# A minibinder against the arginines and methionines of a DUF123 protein

An arginine on a loop of the target, a DUF123 domain-containing protein from Methanospirillum, offered a binder several things at once: a positive charge, hydrogen-bond donors and a long stem to lie against. Beside it ran a helix bearing nonpolar methionines. Every structure and binding outcome described here came from computation, and none from experiment.

Target sequence: MKPGIYVLLLFGEGAVRIGSLGTISFSPGFYSYVGSALGPGGLARVSRHMMVALARDRKPRWHIDYLLMNPGFRLVQVFCAATLERLECPLAQAINLPPIQRFGSSDCSCKGHLFFSPDNPEKVIIAAFDAIRLHPMIKQPTLSRHFPRKEFGNV

Starting minibinder, 73 residues: MYKFSDDDVEVLMALSRLLEIYGYSHGDIYLKEIEKLENKEVKDKFTRLINEGSEKAFREFRDSLYEILWDIT

Here is the predicted structure of the unmutated complex.
């Protein structure tokens, strides 16, 4: 899969232990996580994040995994753009939302990687991608059973 | 688009977890899980790639798996 950058949009609340950061209290609302996928496998990492959120079946590796696996949080949307450039910090800066301190910033000089909004920030996220001249692919992750598309009455 | 039963979806998700644990090793564990697939086309493709056993074949298996998982989520 191609290299790129992404945003994970979560909705949730609650007190969550975030690895060595300790327990963080999350107000009810939307949380935007900015990440990069410039390493091997590229944007396959976004598919991995969707699997963690849907299956909740593995040991957390990153700070975001603690939220993805927490039943108080739901992965609402993913935003992906293919790029070879290191645009994660410009994208994070273009998101004009309150950051969650120390979340996911161990090796980056960005303002943060996780941002809070009481209202759905979809338009803010799209505008941030536009500000860095990228057009994101947008997906609402759900387990799409191929039979259920033809069997709407079964859900 | 592939057609997958609910059981096949669970197998595909389990393969993603196995990739995270074992990486490009322990082909027998992948083959045992792959054998549970009902979708013959995907089952035959994944079986061939794991039996080939090269790093290139494992990368193709990983990429194909995550492309399928992208499409069904």
């Amino acid at each position: 899969m191609k290299p790129g950058i992404y945003v994970l949009l979560l909705f949730g609340e609650g007190a969550v232990r975030i690895g060595s950061l300790g327990t963080i209290s999350f107000s009810p609302g939307f949380y935007s996580y900015v990440g990069s996928a410039l390493g091997p496998g590229g944007l396959a990492r976004v598919s991995r994040h969707m699997m963690v959120a849907l299956a909740r079946d593995r040991k957390p590796r990153w700070h975001i995994d603690y939220l993805l696996m927490n039943p108080g949080f739901r992965l609402v949307q993913v935003f992906c753009a293919a790029t070879l450039e290191r645009l994660e910090c410009p994208l994070a800066q273009a998101i004009n939302l309150p950051p969650i301190q120390r979340f996911g910033s161990s090796d980056c000089s960005c303002k943060g990687h996780l941002f809070f909004s009481p209202d759905n920030p979809e338009k803010v996220i799209i505008a941030a991608f536009d500000a860095i001249r990228l057009h994101p692919m947008i997906k609402q992750p759900t387990l799409s059973r191929h039979f259920p598309r033809k069997e709407f009455g079964n859900v | 688009m592939y057609k997958f039963s609910d059981d096949d979806v669970e197998v595909l998700m389990a393969l993603s977890r196995l990739l995270e644990i074992y990486g490009y090793s322990h082909g027998d564990i992948y083959l045992k899980e792959i054998e549970k697939l009902e979708n013959k086309e995907v089952k035959d493709k994944f079986t061939r790639l794991i039996n080939e056993g090269s790093e290139k074949a494992f990368r193709e298996f990983r990429d194909s798996l995550y492309e399928i998982l992208w499409d069904i989520t």

That arginine, target Arg58, met Ser16, Arg17 and Glu20 on the binder's first helix. Binder Met13 and Leu69 rested on target Met51, while Tyr66 and Trp70 reached the target from the fourth helix. Each mutant was made from the parent, meaning the best design up to that point, and compared with it.

## The two contact helices

Binder Asp71, near the end of the fourth helix, only grazed target Lys139. The Asp71Gln mutant was a poorer predicted binder and could not be placed reliably on the target. Even without a salt bridge, the acid may have supplied a useful attraction to the lysine.

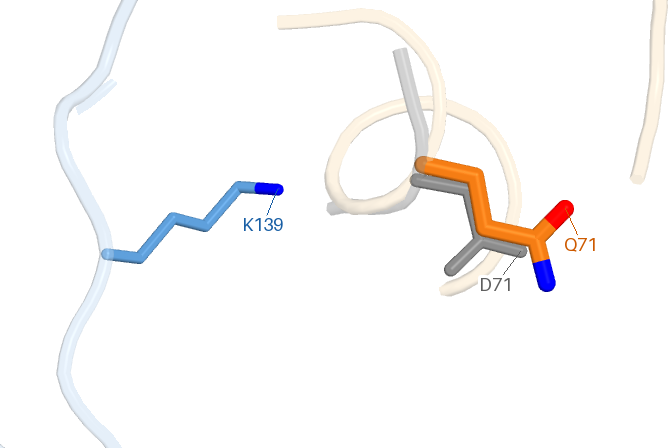
Asp71Gln overlaid on the parent's pose, with the old side chain in gray, the new one in orange and target Lys139 in blue. Only one of the repeated predictions is pictured each time, with dashes for its possible hydrogen bonds; the description keeps to bonds found in a majority of the models.

Arg17Glu + Ile21Lys altered the first helix, where Arg17 lay against target Arg58 and Ile21 made no lasting contact. The result was a predicted loss, with no dependable pose. An acid near an arginine looks attractive, but glutamate may have replaced the longer side chain's packing poorly, or the added lysine may have been repelled.

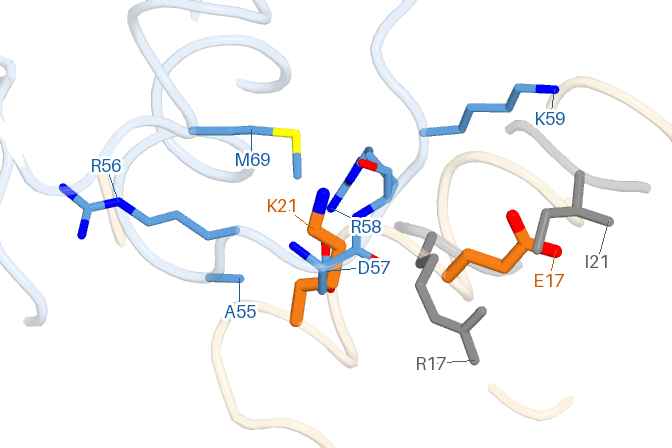
Arg17Glu + Ile21Lys on the parent's pose, near target Ala55 through Lys59.

Glu67Ile put a branched hydrocarbon where the binder's glutamate had brushed target Met1. It proved inferior by the score, and its placement was uncertain. So light a contact explained little, though removing negative charge near a basic site may have mattered.

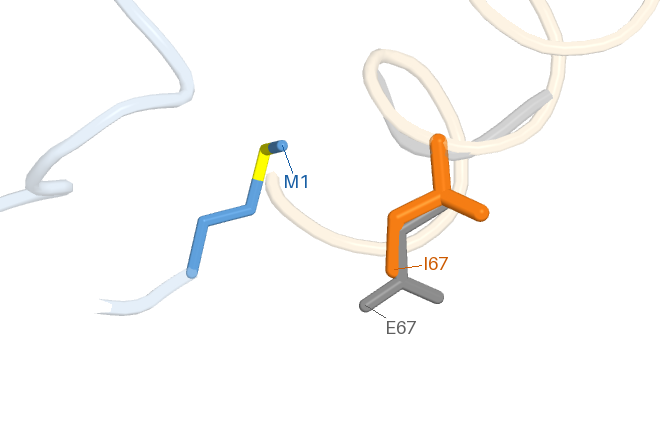
Glu67Ile on the parent's pose, beside target Met1.

In Lys3Gln + Asp63Ile + Tyr66Thr, the main contact residue was Tyr66, which lay over target Ala44 and Ser47 and shared a backbone hydrogen bond with the serine. Asp63 skimmed target Met1, and Lys3 had no regular partner. A predicted loss followed, without a trustworthy pose. Threonine was probably too short to cover the ring's footprint, although the other swaps could have contributed.

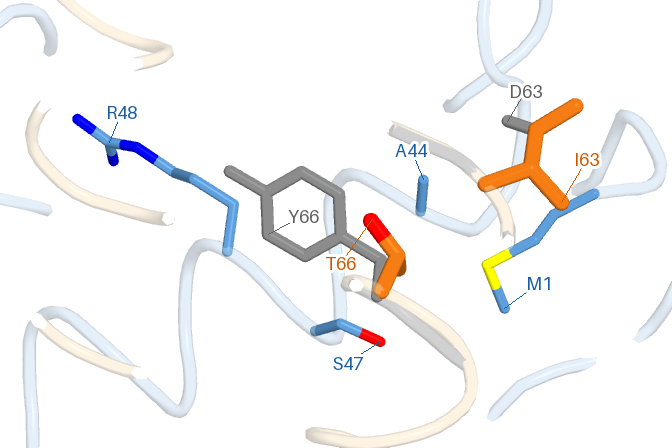
Tyr66Thr and Asp63Ile on the parent's pose, with target Met1, Ala44, Ser47 and Arg48.

Met13Leu + Glu20Leu replaced a methionine that rested on target Met51 and a glutamate that formed salt bridges with target Arg48 and Arg58. This mutant was a poorer predicted binder, its position unresolved. Leucine cannot pair with arginine, making the missing acid the likelier cause, but neither swap was tried alone.

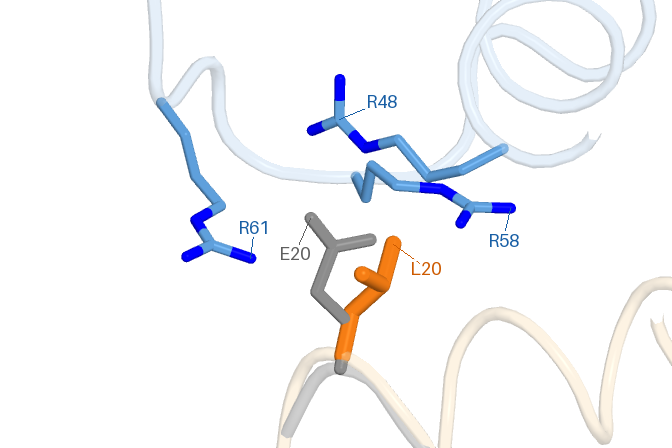
Glu20Leu on the parent's pose, among target Arg48, Arg58 and Arg61.

## The chain ends and the fourth helix

Lys3Asn + Phe4Tyr changed two residues of the binder's opening loop, neither in steady touch with the target. The pair was inferior by the score and gave no reliable complex. The contacts offered no explanation.

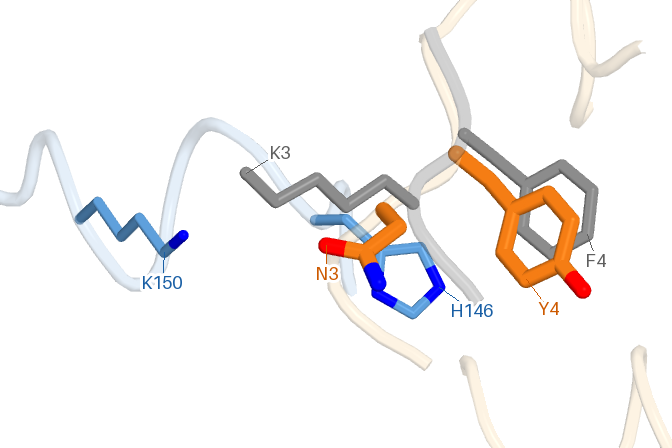
Lys3Asn + Phe4Tyr on the parent's pose, with target His146 and Lys150.

Tyr66Glu + Thr73Ile removed the ring over target Ala44 and Ser47 along with the binder's terminal threonine, which touched target Met51 and Leu54 and bonded to Thr142 backbone to backbone. The outcome was a predicted loss, with the pose in doubt. Isoleucine would ordinarily suit such nonpolar neighbours, so suspicion fell more on trading an aromatic face for a charge.

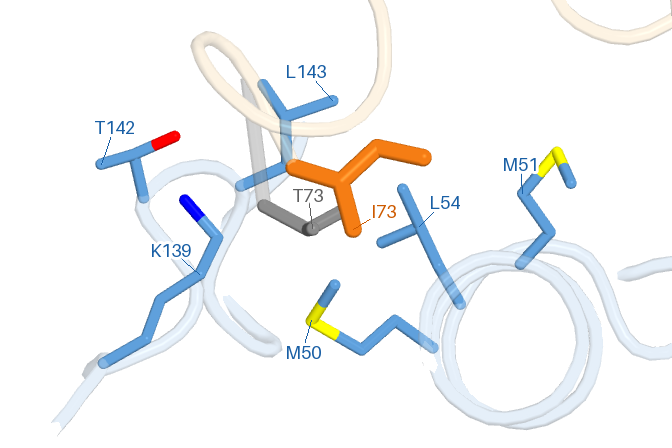
Thr73Ile with target Met50, Met51, Leu54, Lys139, Thr142 and Leu143.

Binder Trp70 sat in a pocket lined by target Val46, Met50, Cys80, Met137 and Lys139, with a backbone hydrogen bond to the lysine. Trp70Tyr made a poorer predicted binder that found no convincing placement. Tyrosine kept an aromatic ring, but its hydroxyl may have been costly to bury among largely nonpolar side chains.

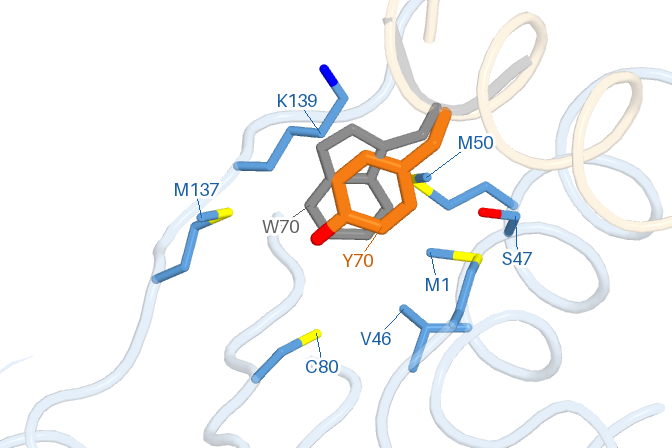
Trp70Tyr on the parent's pose, among target Val46, Met50, Cys80, Met137 and Lys139.

Lys3Met + Phe4Tyr returned to the binder's opening loop, where neither original residue held on to the target. This was a predicted loss, and no clear pose emerged. Tyr4 was common to both losing loop pairs, but the contacts did not show why either lost.

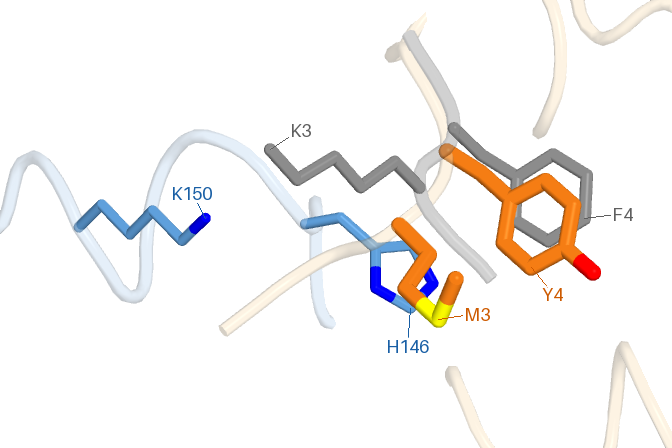
Lys3Met + Phe4Tyr on the parent's pose, with target His146 and Lys150.

Met1Gln + Lys3Leu + Tyr66Glu combined swaps at two unengaged binder positions with replacement of the tyrosine covering target Ala44 and Ser47. The mutant was inferior by the score and could not be positioned with confidence. Every mutant lacking Tyr66 had lost, which suggested that the ring mattered, though other swaps always accompanied its removal.

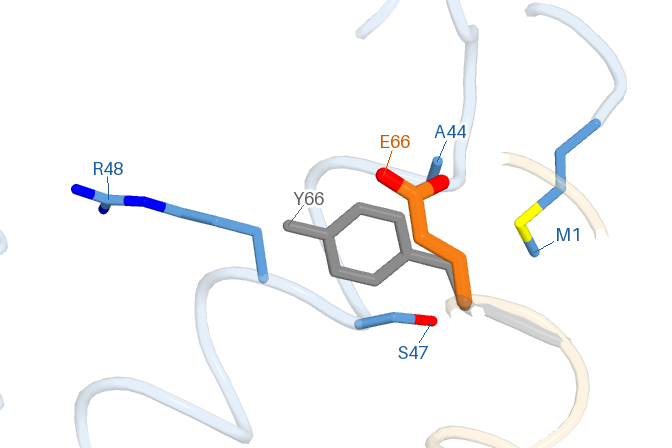
Tyr66Glu on the parent's pose, facing target Met1, Ala44, Ser47 and Arg48.

## The methionine-rich surface

Leu69Ser exchanged a binder leucine that leaned on target Met51 for a small polar residue. It brought a predicted loss and an uncertain pose. As the only swap, it pointed directly to this position: serine probably left the methionine's nonpolar surface poorly covered.

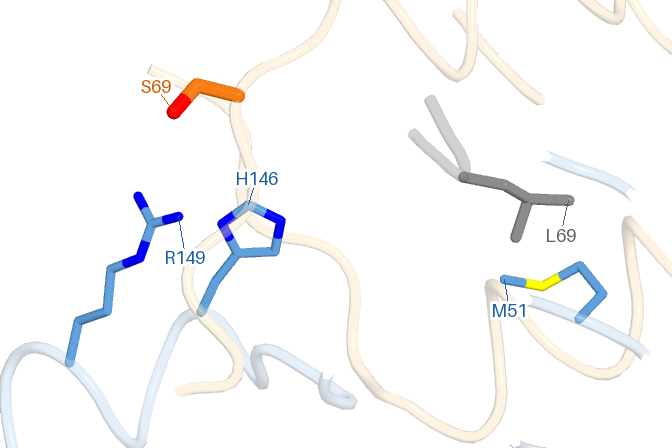
Leu69Ser on the parent's pose, with target Met51, His146 and Arg149.

The starting design was still the parent for Ile21Asn + Lys45Arg + Trp70Phe. Ile21 and the third helix's Lys45 had no persistent target contacts, whereas Trp70 occupied the pocket around target Met50. The mutant was a better predicted binder and became the parent.

Phe70 kept the contacts with target Met50, Cys80, Met137 and Lys139, including the backbone hydrogen bond, and touched target Met1 in place of Val46. Asn21 and Arg45 remained unengaged, and a salt bridge from binder Asp6 to target Arg145 disappeared. Phenylalanine is tyrosine without the hydroxyl, so the contrast with Trp70Tyr suggested a pocket that preferred a wholly nonpolar ring. With three swaps made together, however, the credit could not be assigned.

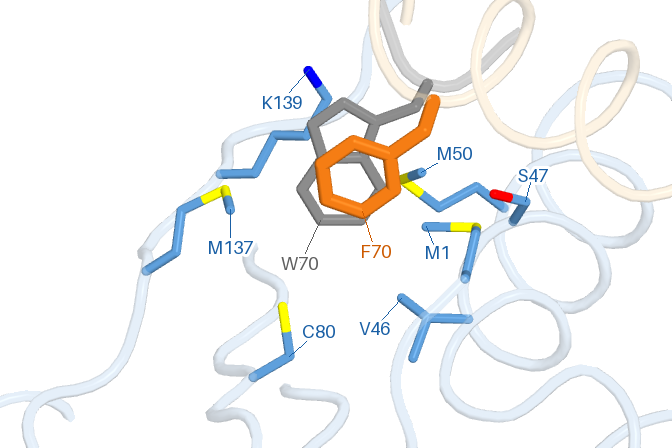
Trp70Phe among target Met1, Val46, Ser47, Met50, Cys80, Met137 and Lys139.

## The arginine cluster and the binder's tail

In the new parent, Glu20 formed salt bridges with target Arg48, Arg58 and Arg61, Glu67 lay against target Met1, and Glu10 had no settled partner. Glu10Ser + Glu20Tyr + Glu67Trp replaced all three acids. The predicted loss was large, and no credible pose remained. Stripping negative charge from a binder facing clustered arginines was a plausible cause, perhaps compounded by the bulky new rings.

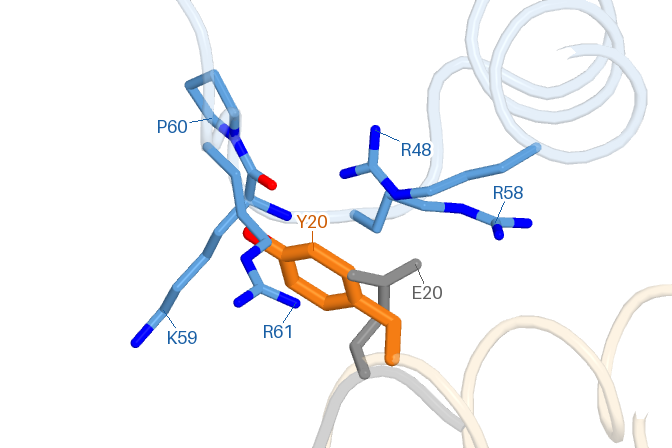
Glu20Tyr on the parent's pose, with target Arg48 and Arg58 through Arg61.

Arg62Gln + Ile72Tyr + Thr73His reworked the fourth helix and tail. Arg62 had just reached target Gly41, Ile72 had grazed Thr142 and Leu143, and Thr73 had rested on Met51 and Leu54 with a backbone hydrogen bond to Lys139. The mutant was inferior by the score and sat differently on the target. Tyr72 hydrogen-bonded to target Ser47 and lay against Lys139, while Gln62 and His73 held no steady contacts. The new interactions apparently did not repay the loss of the old arrangement.

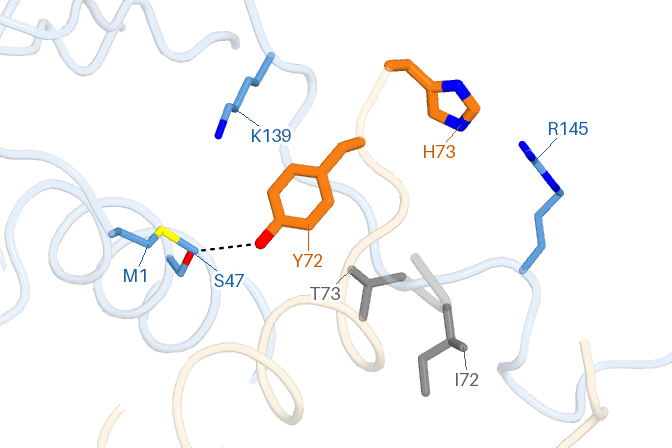
Ile72Tyr and Thr73His with target Met1, Ser47, Lys139 and Arg145, the parent overlaid on the mutant's pose.

Arg17Asp + Asp63Lys reversed two binder charges. Arg17 had lain along target Asp57 and Arg58, and Asp63 had lightly touched target Met1 and Gly41. This was a far poorer predicted binder, with no reliable placement. Asp17 may have sacrificed packing and repelled target Asp57, while Lys63 brought positive charge toward an already basic site.

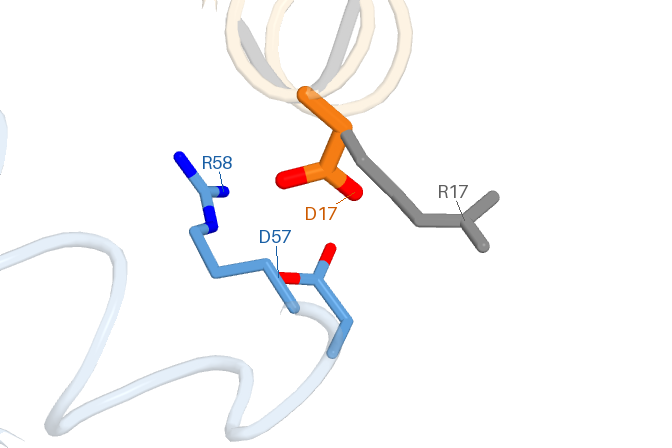
Arg17Asp on the parent's pose, beside target Asp57 and Arg58.

Ile72Leu moved a methyl branch on a binder residue at the fringe of target Thr142 and Leu143. It gave a predicted gain and was carried forward. Leu72 itself only brushed Thr142, but neighbouring binder Thr73 shifted from target Met51 to Met50. Leucine generally fits a helix better than isoleucine does, so the benefit may have come from how the helix end settled.

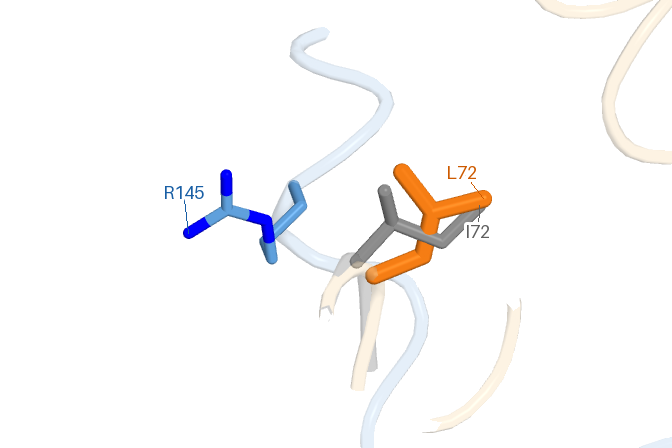
Ile72Leu with target Arg145.

## The binder's loops and the basic face of the site

Lys3Asn, now made alone, removed a charge from a binder position with no sustained target contact. It was inferior by the score, and Asn3 found no partner either. The contacts left this loss unexplained.

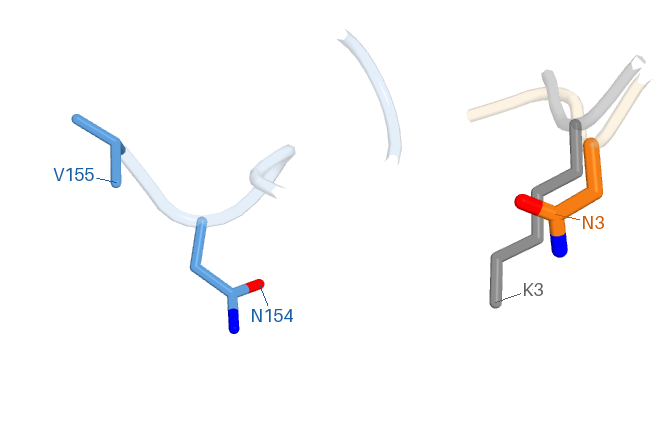
Lys3Asn with target Asn154 and Val155.

Glu20Asp + Arg62Tyr shortened the acid that bridged target Arg48, Arg58 and Arg61, and replaced an arginine that skimmed target Pro40 and Gly41. A better predicted binder resulted, and it became the parent.

Asp20 preserved the salt bridges and nestled against target Arg61 as well as Arg58. Tyr62 settled on target Ala44, and binder Phe70 gained contact with target Ser47. The shorter acid may have allowed a closer fit, while tyrosine offered a flat surface and removed a positive charge. Either swap, or both, could have produced the gain.

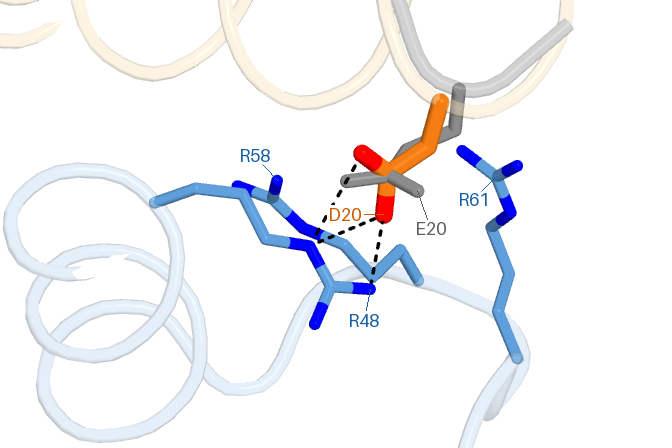
Glu20Asp among target Arg48, Arg58 and Arg61.

Gly23Asp added an acid at a binder loop position that had no regular contact with the target. The outcome was a predicted loss, and Asp23 stayed unengaged. Elsewhere, binder Val9 and Met13 picked up target His146 and Phe147 respectively, and Arg17 formed a salt bridge with target Asp57, while Ser16 lost its contact with target Met51. These shifts did not readily explain the result; the loop may have needed glycine's backbone freedom.

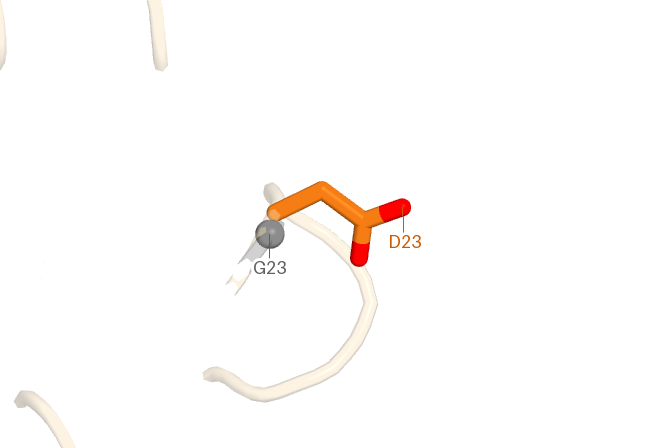
Gly23Asp, with no target residue near enough to be drawn.

## The whole interface

The best design carried Glu20Asp + Ile21Asn + Lys45Arg + Arg62Tyr + Trp70Phe + Ile72Leu. It was a far better predicted binder than the starting design, and its interface was modelled with confidence.

Final sequence: MYKFSDDDVEVLMALSRLLDNYGYSHGDIYLKEIEKLENKEVKDRFTRLINEGSEKAFREFYDSLYEILFDLT

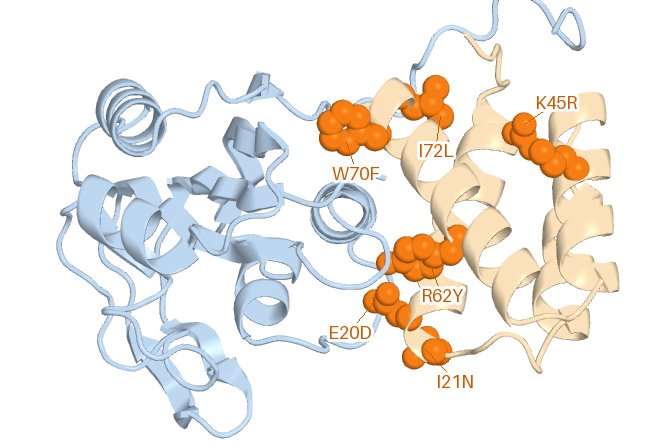
The final complex, with the target in pale blue, the binder in pale orange and side chains that differ from the start as orange spheres.

The predictions favored a binder that met the target's arginines with an acid and its methionines with nonpolar side chains. On the first helix, this meant a carboxylate at position 20, aspartate in the best design, facing target Arg48, Arg58 and Arg61. Binder Ser16 supplied hydrogen bonds to Arg58, and the long side chain of Arg17 lay along the same target loop. Binder Met13 and Leu69 covered target Met51, with Met13 extending to Leu54 and Ala55.

On the fourth helix, the favored design placed tyrosines at 62 and 66 over the target surface around Ala44, and phenylalanine at 70 in the pocket of target Met50, Cys80 and Met137. Leucine at 72 was the only predicted gain traced to a single swap.

The predictions disfavored tyrosine at binder position 70, serine at 69, and neutral replacements for the acids at 67 and 71. They also went against mutants lacking Arg17, Tyr66 or the acid at 20, although that evidence came from combined swaps. Nor were apparently idle positions free to change: the predictions favored keeping binder Lys3 and Gly23 over the replacements tried, and gave no support to adding negative charge indiscriminately.